The target was a DUF721 domain-containing protein from Candidatus Moranbacteria, possibly a single domain of it: MKSLRDLLNKKNVGKAAEADAKTIESVFFDVLGKELKNVERSDVREVKVKDKKILVRTIHPAVASEIWRKREKIKNKINEELGKETVEVIKAK

The starting binder was a nanobody of 125 residues: QVQLQESGGGLVQAGGSLRLSCAASGRTDRIVMYGWFRQAPGKEREFVATIRRLTGNTYYTDSVKGRFTISRDNAKNTVYLQMNSLKPDDTAVYYCAALRPFRDGNGKLESEDYWGQGTQVTVSS

Here is the predicted structure of the unmutated complex.
Amino acid sequence: MKSLRDLLNKKNVGKAAEADAKTIESVFFDVLGKELKNVERSDVREVKVKDKKILVRTIHPAVASEIWRKREKIKNKINEELGKETVEVIKAK
Amino acid sequence: QVQLQESGGGLVQAGGSLRLSCAASGRTDRIVMYGWFRQAPGKEREFVATIRRLTGNTYYTDSVKGRFTISRDNAKNTVYLQMNSLKPDDTAVYYCAALRPFRDGNGKLESEDYWGQGTQVTVSS
């Protein structure tokens, strides 16, 4: 029996179903709020998604440090939500 | 485990409309994507539409764009397919599907697929 993933991949559906930057950013904020309760949305100045990387600019080095400390867990949760190993690196400053 | 149950199929005249529903039950909390697929007699099961549970982002196969709309109600764990301007070529058994990812013991991202039993849609000319 063909899997859902196999059926999606065979007709370019897999490429069309890939997460765009806006989706990845949306998932990033959802995961961030769940993993770091003490970090507010307003603590994040900018999120850039490029080349399987998420670059986060924060209002303060302490916020960046919190995101950095949890970066692997945040990355894994993002990829679980996306259903694919889409994000490879999270950097915060 | 996730169970999916489709409903809303039936017989309709060409140009008509139908709305399919898919109720998800069981361990639905980690479903990341729902989809509709269809299989006409003598043909392979084909992709129709997908929707991401969290964001609501959708994707459609070309032959249904502009006529079909996938949507979801996360509070009810239910996915819908609104089918307008139906054609005889849309005749098929329609299946709901769900993708539930997990990480195995080595940390590798895998997925479980869940399928409903199907609902018949017949479009007469």

Numbering ran sequentially along each chain, without an antibody scheme. The site included the target's hydrophobic Leu4, Leu7 and Leu8, a helix carrying Thr23 and Asp30, and an acidic stretch around Glu80, Glu81 and Glu85. The nanobody began with framework residues and part of its CDR3 loop on the leucines, CDR2 along the helix, and all three CDR loops reaching the acidic stretch. Every structure and every effect on binding came from a model that predicted the complex and judged its interface; nothing was measured.

## Round 1: Positions 54, 109 and 111

The first mutations, p.Leu54Asp/p.Leu109Ile/p.Ser111Leu, were predicted to be damaging. Binder Leu54 had rested against target Asp30 and Glu81, so an aspartate there may have been repelled. Leu109 had covered the target's Asn79, Glu80 and Gly83 to Glu85, while Ser111 had hydrogen-bonded to its Arg5. The variant could not be placed reliably, and the starting design was kept.

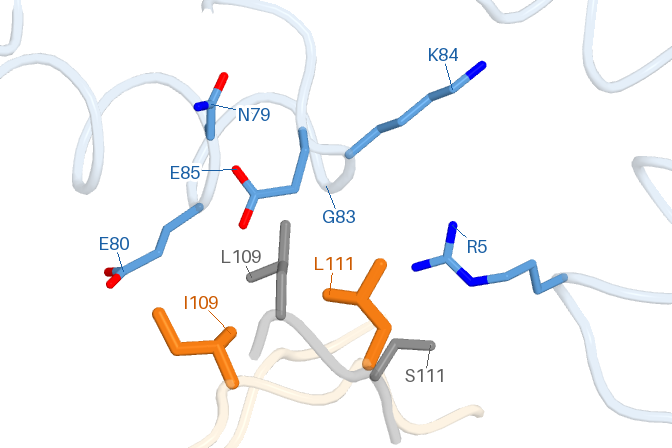
The p.Leu109Ile/p.Ser111Leu mutations are laid onto the earlier pose near target Arg5, Glu80 and Glu85, with old side chains gray, new ones orange and target residues blue. Dashes in these pictures mark polar contacts in a single prediction; only those that persist from model to model count as bonds in the text.

## Round 2: Positions 30, 57 and 97

With p.Arg30Val/p.Asn57Tyr/p.Ala97Phe, predicted affinity was lower than at the start. Valine could not reproduce the salt bridge from binder Arg30 to target Glu80. Large rings also replaced Asn57, which had hydrogen-bonded to target Thr23, and Ala97, which had sat against target Leu4. Crowding was plausible, but the modelled complex was too uncertain to show it.

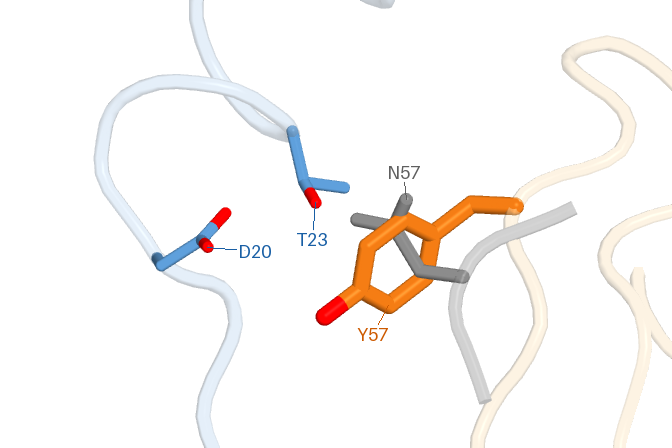
The p.Asn57Tyr mutation is shown beside target Asp20 and Thr23.

## Round 3: Positions 109 and 111

By the model, p.Leu109Ser/p.Ser111Tyr made the nanobody less likely to bind. Serine offered less surface than leucine to the target's acidic stretch, and tyrosine put a bulky ring where the binder had hydrogen-bonded to target Arg5. No dependable structure emerged, and either change could have been responsible.

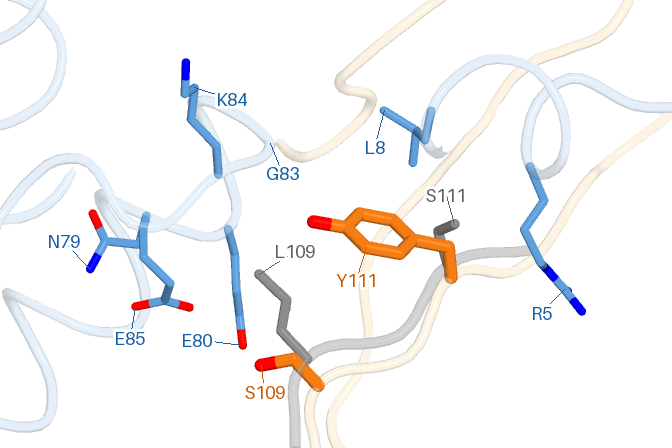
The p.Leu109Ser/p.Ser111Tyr mutations appear with target Arg5, Leu8, Glu80 and Glu85.

## Round 4: Positions 32, 54 and 59

The combination p.Val32Leu/p.Leu54Gly/p.Tyr59Ile lowered predicted affinity. Binder Val32 and Leu54 had both leaned on target Glu81, and Tyr59 on target Val13 and Ala16. Removing the side chain at 54 and the ring at 59 may have thinned the packing of CDR2, although the new contacts remained unresolved.

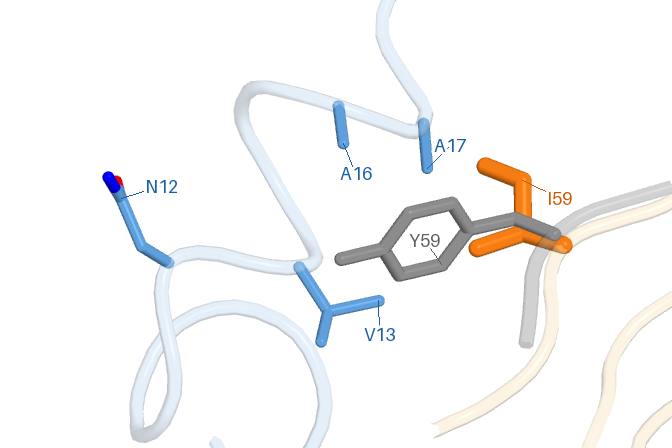
The p.Tyr59Ile mutation is drawn with target Asn12, Val13, Ala16 and Ala17.

## Round 5: Position 113

On its own, p.Asp113Glu was predicted to be tolerated, leaving the design about level. This CDR3 residue kept its packing against target Ser3 and Leu4 and its hydrogen bond to the Leu4 backbone, and added one to the Arg5 backbone. Elsewhere, binder Arg52 stopped packing against target Leu82, perhaps offsetting that gain. The mutation was not carried forward.

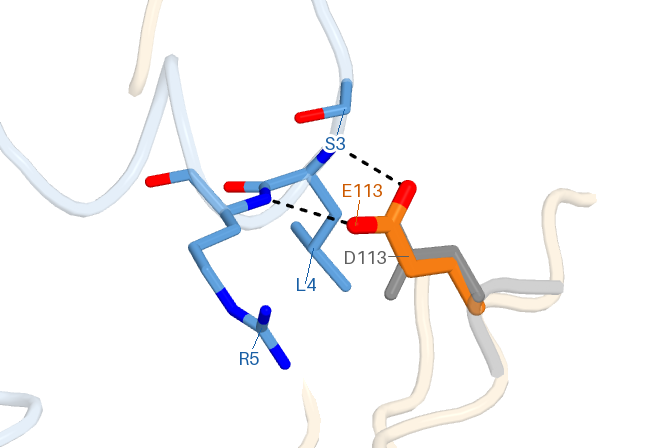
The p.Asp113Glu mutation is shown with target Ser3, Leu4 and Arg5.

## Round 6: Positions 53 and 101

The model judged p.Arg53Lys/p.Pro101Leu damaging. Binder Arg53 had no consistent partner, and Pro101 had only grazed target Glu80 and Gly83. With no trustworthy placement of the variant, the contacts did not explain the loss.

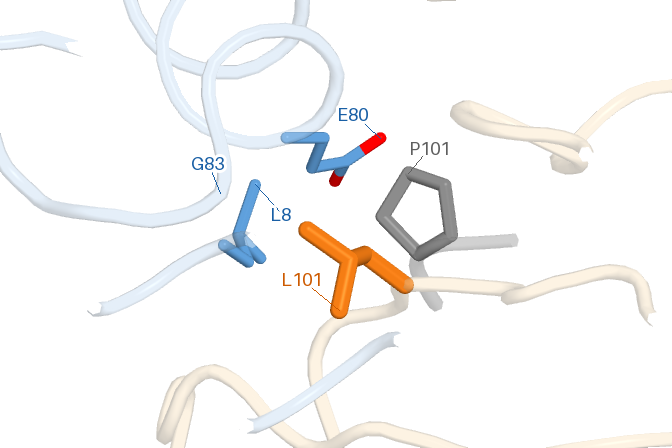
The p.Pro101Leu mutation appears near target Leu8, Glu80 and Gly83.

## Round 7: Positions 97 and 111

Predicted affinity was lower for p.Ala97Leu/p.Ser111Val. Binder Ala97 already touched target Leu4, so leucine, like phenylalanine earlier, may have been too large. Valine also removed the hydroxyl at 111, beside target Arg5. Both explanations were inferences, since the model settled on no clear arrangement.

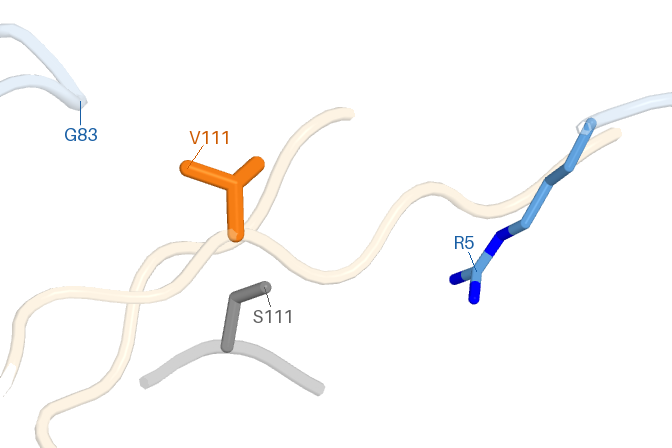
The p.Ser111Val mutation is drawn with target Arg5 and Gly83.

## Round 8: Positions 55 and 101

The variant p.Thr55Phe/p.Pro101Gly was less likely to bind, by the model. Binder Thr55 had lain just within reach of target Thr23, Ser26 and Val27. A phenyl ring might have crowded that helix, and glycine in place of proline might have loosened CDR3, but the predicted geometry was too doubtful to tell.

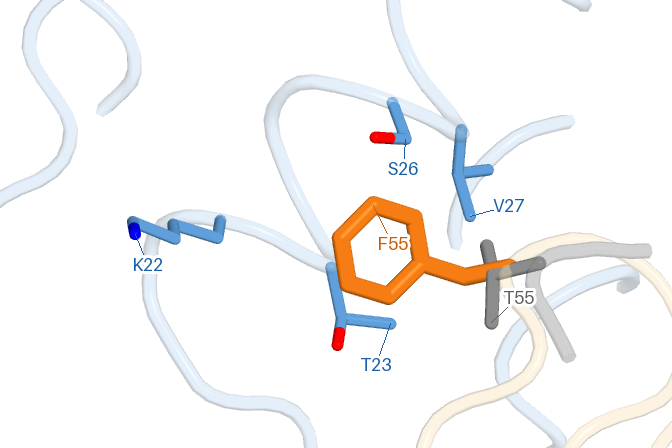
The p.Thr55Phe mutation is shown beside target Lys22, Thr23, Ser26 and Val27.

## Round 9: Position 109

The single mutation p.Leu109Gly was predicted to be damaging. It deleted the CDR3 side chain that had lain across target Asn79, Glu80, Gly83, Lys84 and Glu85, and the model could no longer position the nanobody securely. This suggested that the leucine's packing mattered: even charged residues offer carbon atoms for a hydrophobic neighbour to rest on. The starting sequence remained the best design so far.

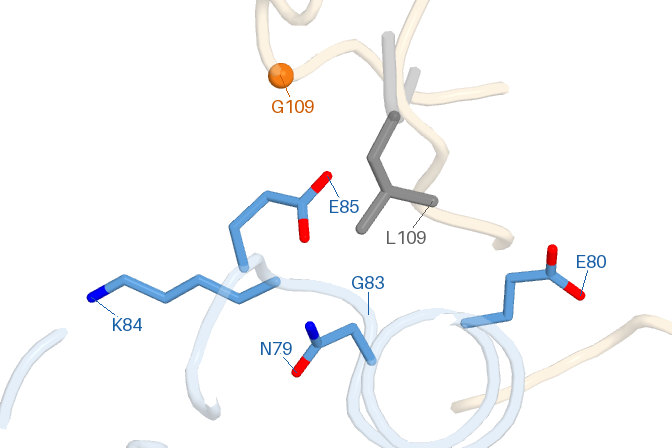
The p.Leu109Gly mutation is laid onto the earlier pose beside target Asn79, Glu80 and Gly83 to Glu85.

## Round 10: Position 52

The single mutation p.Arg52Phe was predicted to be advantageous. In CDR2, arginine had packed against target Leu82 and hydrogen-bonded to its backbone, whereas phenylalanine lay against target Leu8 and Ala17, nonpolar partners that plausibly suited the ring.

The nanobody shifted as well. Its Met33 reached target Leu4, its Phe37 traded target Leu7 and Leu8 for Lys2 and Ser3, and its Val32 left target Glu81. This became the best design so far.

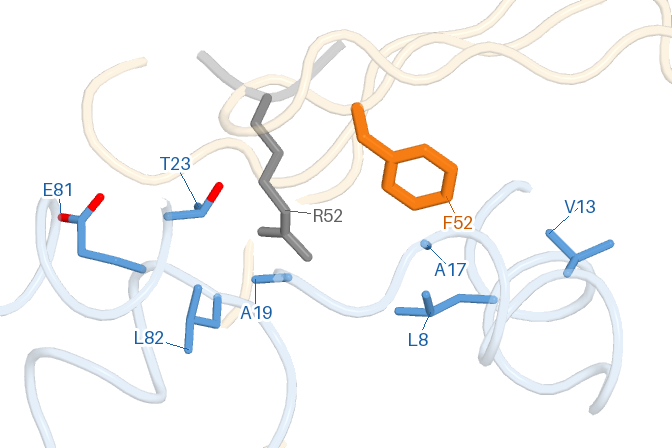
The p.Arg52Phe mutation appears among target Leu8, Ala17, Thr23 and Leu82.

## Round 11: Position 50

Adding p.Thr50Leu left predicted affinity about the same. Threonine had touched target Leu7, while the longer leucine reached Leu4 too, and binder Phe37 regained target Leu7. The extra hydrophobic contact brought no evident benefit, so Thr50 stayed.

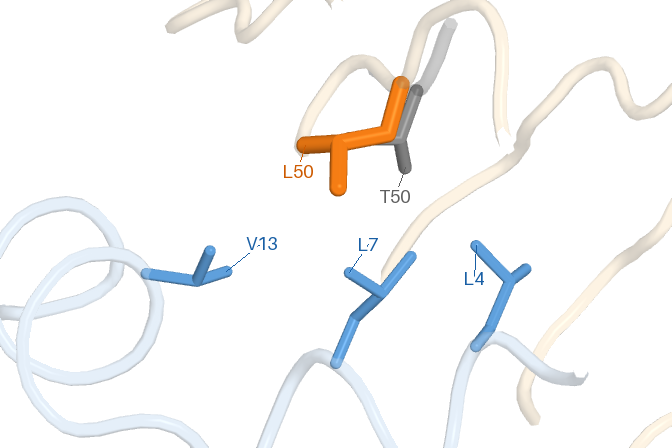
The p.Thr50Leu mutation is drawn with target Leu4, Leu7 and Val13.

## Round 12: Positions 34, 101 and 103

For p.Tyr34Val/p.Pro101Ala/p.Arg103Leu, predicted affinity was far lower. Binder Arg103 had formed salt bridges with target Glu80 and Glu85 and a hydrogen bond to the backbone of target Asn76, none of which a leucine side chain could supply. Tyr34 had merely brushed target Leu4, and Pro101 had rested on target Gly83. Losing the arginine seemed the likeliest cause, though it was not isolated and the variant had no convincing placement.

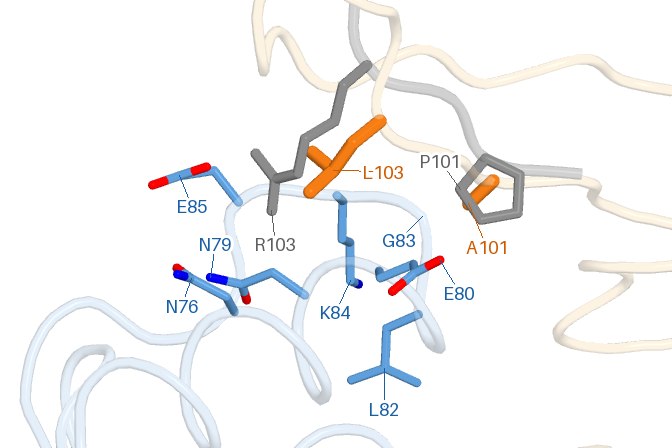
The p.Pro101Ala/p.Arg103Leu mutations are shown with target Asn76, Glu80, Gly83 and Glu85.

## Round 13: Positions 55, 111 and 113

With p.Thr55Val/p.Ser111Arg/p.Asp113Glu, predicted affinity was higher. Where binder Thr55 had made only glancing contact, valine packed against target Ser26, Val27 and Asp30. Arg111 kept a backbone hydrogen bond with target Arg5 and reached target Gly83, despite bringing its positive charge close to Arg5. Glu113 retained the hydrogen bonds that aspartate by now made to the target's Leu4 and Arg5 backbone, and added packing against Arg5.

The nanobody moved again, bringing its Val32 back to target Glu81 and its Phe47 onto target Val13 and Ala16, while its Arg30 lost the salt bridge to target Glu80. No mutation could take sole credit, and all three joined Phe52 in the best design so far.

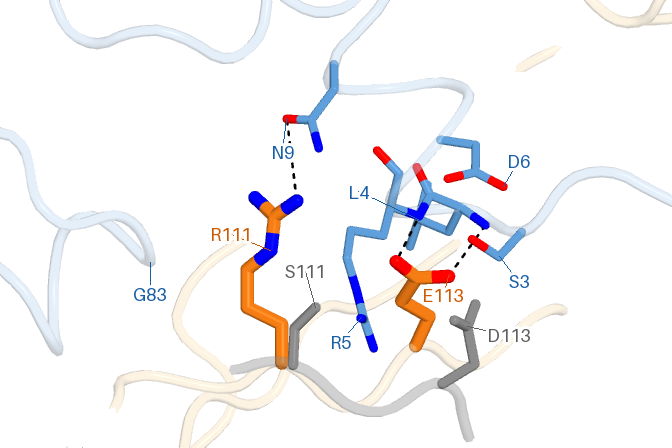
The p.Ser111Arg/p.Asp113Glu mutations appear beside target Ser3, Leu4, Arg5, Asn9 and Gly83.

## Round 14: Positions 32, 99 and 103

The set p.Val32Ile/p.Leu99Met/p.Arg103Tyr was predicted to be severely damaging. Binder Val32 had packed against target Glu81, and Leu99 had scarcely reached target Leu8 and Gly83. Tyrosine at 103 could donate a hydrogen bond but had no positive charge for target Glu80 and Glu85. That again pointed to the salt bridges, though no reliable structure was available to check.

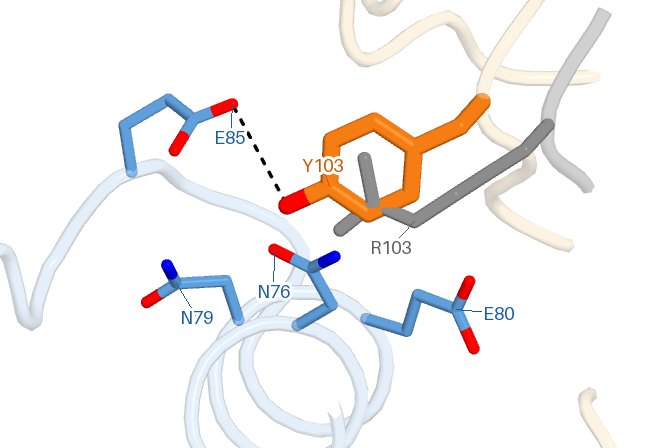
The p.Arg103Tyr mutation is drawn with target Asn76, Asn79, Glu80 and Glu85.

## Round 15: Positions 33 and 57

By the model, p.Met33Val/p.Asn57Gln left the nanobody much less likely to bind. Glutamine still touched target Thr23 but lost asparagine's hydrogen bond to it, and nearby binder Val55 and Tyr59 lost their packing against target Asp30 and Asp20, respectively. Val33 gained contact with target Leu4, as did binder Phe37 and Glu44 with target Lys2. Those gains apparently could not make up for a poorer fit along the helix.

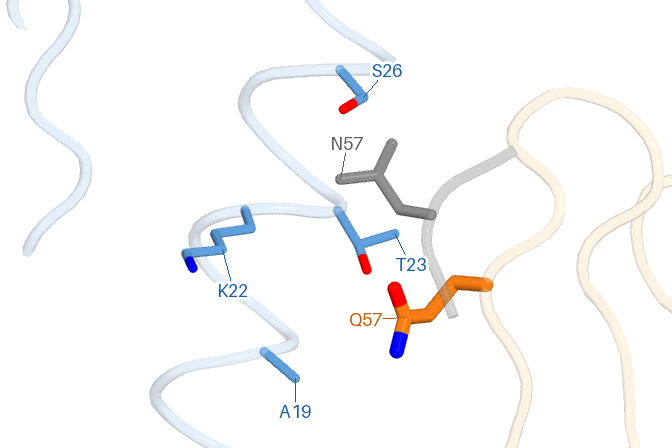
The p.Asn57Gln mutation is shown near target Ala19, Lys22, Thr23 and Ser26.

## Round 16: Positions 52 and 113

Restoring two starting residues with p.Phe52Arg/p.Glu113Asp made predicted affinity much lower. Binder Phe52 had by then settled against target Thr23 and Leu82. Arginine gave up Thr23, although it hydrogen-bonded to the target backbone at Ala17, Glu81 and Leu82. The shorter Asp113 lost its hydrogen bonds and only skimmed target Arg5. The two acids had performed alike in round 5, so any benefit of glutamate's reach probably depended on the surrounding design. Phe52 and Glu113 were retained.

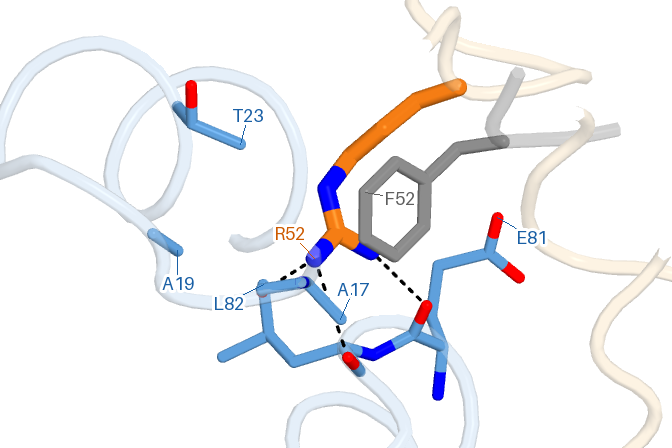
The p.Phe52Arg mutation appears with target Ala17, Ala19, Thr23, Glu81 and Leu82.

## Round 17: Positions 99, 103 and 107

The model found p.Leu99Ile/p.Arg103Phe/p.Gly107Ala strongly damaging. Binder Leu99 and Gly107 had been marginal contacts, the latter beside target Glu85, whereas phenylalanine at 103 removed both charge and side-chain hydrogen bonding. The binding mode became uncertain, as in the other variants lacking Arg103, and the mutations were dropped.

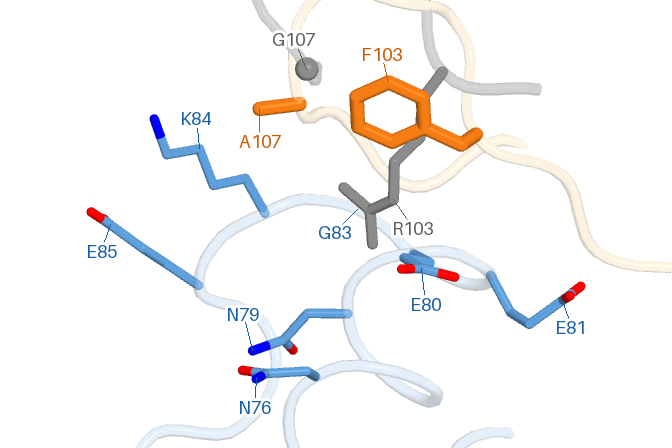
The p.Arg103Phe/p.Gly107Ala mutations are drawn with target Asn76, Glu80 and Glu85.

## Round 18: Positions 54 and 101

The model found p.Leu54Ile/p.Pro101Ala strongly advantageous, and both mutations were kept. Binder Ile54 packed against target Glu81 as leucine had, and Ala101 lightly touched target Glu80 and Gly83, so local contacts did not explain so large a gain. Elsewhere, binder Met33 gained target Leu4 and Phe37 gained target Lys2 and Ser3, while Phe47 left target Val13 and Ala16 and Arg103 stopped packing against target Glu80. The loops may have seated the nanobody differently. Ala101 had also been part of round 12, which suggested that its companions caused that loss.

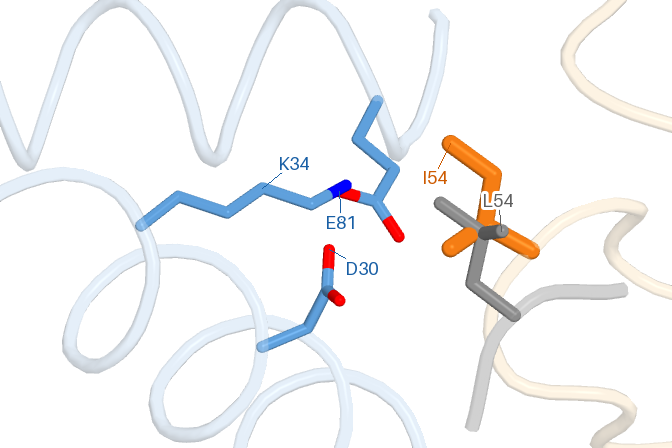
The p.Leu54Ile mutation is shown with target Asp30, Lys34 and Glu81.

## What the predictions favored

The best design overall carried p.Arg52Phe/p.Leu54Ile/p.Thr55Val/p.Pro101Ala/p.Ser111Arg/p.Asp113Glu, with a confidently modelled interface and far higher predicted affinity than the start: QVQLQESGGGLVQAGGSLRLSCAASGRTDRIVMYGWFRQAPGKEREFVATIFRIVGNTYYTDSVKGRFTISRDNAKNTVYLQMNSLKPDDTAVYYCAALRAFRDGNGKLEREEYWGQGTQVTVSS

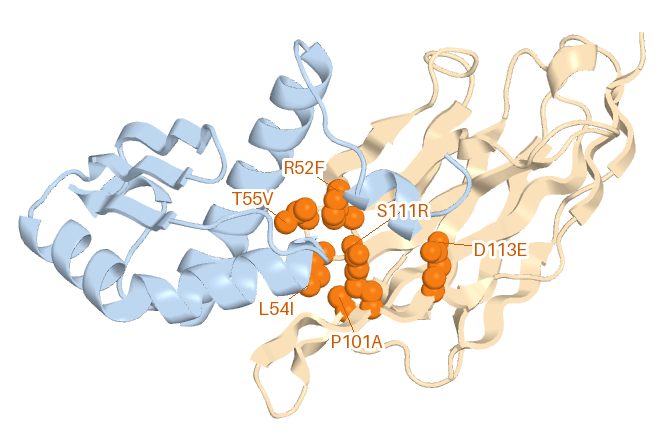
The whole final complex is shown with the target pale blue, the binder pale orange and the side chains that differ from the start as orange spheres.

At the target's N-terminal end, the predictions favored hydrophobic cover combined with hydrogen bonds to the backbone. Binder Met33, Phe37, Ala97 and Leu99 surrounded target Leu4, while framework Arg45 and Phe47 bonded to the target backbone at Lys2 and Met1, and Glu44 paired with that lysine's charge. An acid at binder position 113 held the backbone of target Leu4 and Arg5, and Arg111 linked target Asn9 to Gly83.

Along the target's central helix and at Glu81 and Leu82, they favored a largely nonpolar CDR2: an aromatic ring at 52, the only mutation that helped when tried alone, and branched aliphatic side chains at 54 and 55. Beside these, binder Asn57 hydrogen-bonded to target Ser26, and Tyr59 to target Asp20 and Thr23. Around target Glu85, they favored a positive arginine at binder position 103 and a leucine's bulk at 109.

The clearest things to avoid were stripping the side chain from 109 and removing the charge at 103, although the latter was never tested alone. More tentatively, because they came with other mutations, the predictions disfavored large residues at 97, aspartate or glycine at 54, longer side chains at 57, leucine or glycine at 101, and hydrophobic replacements at 111.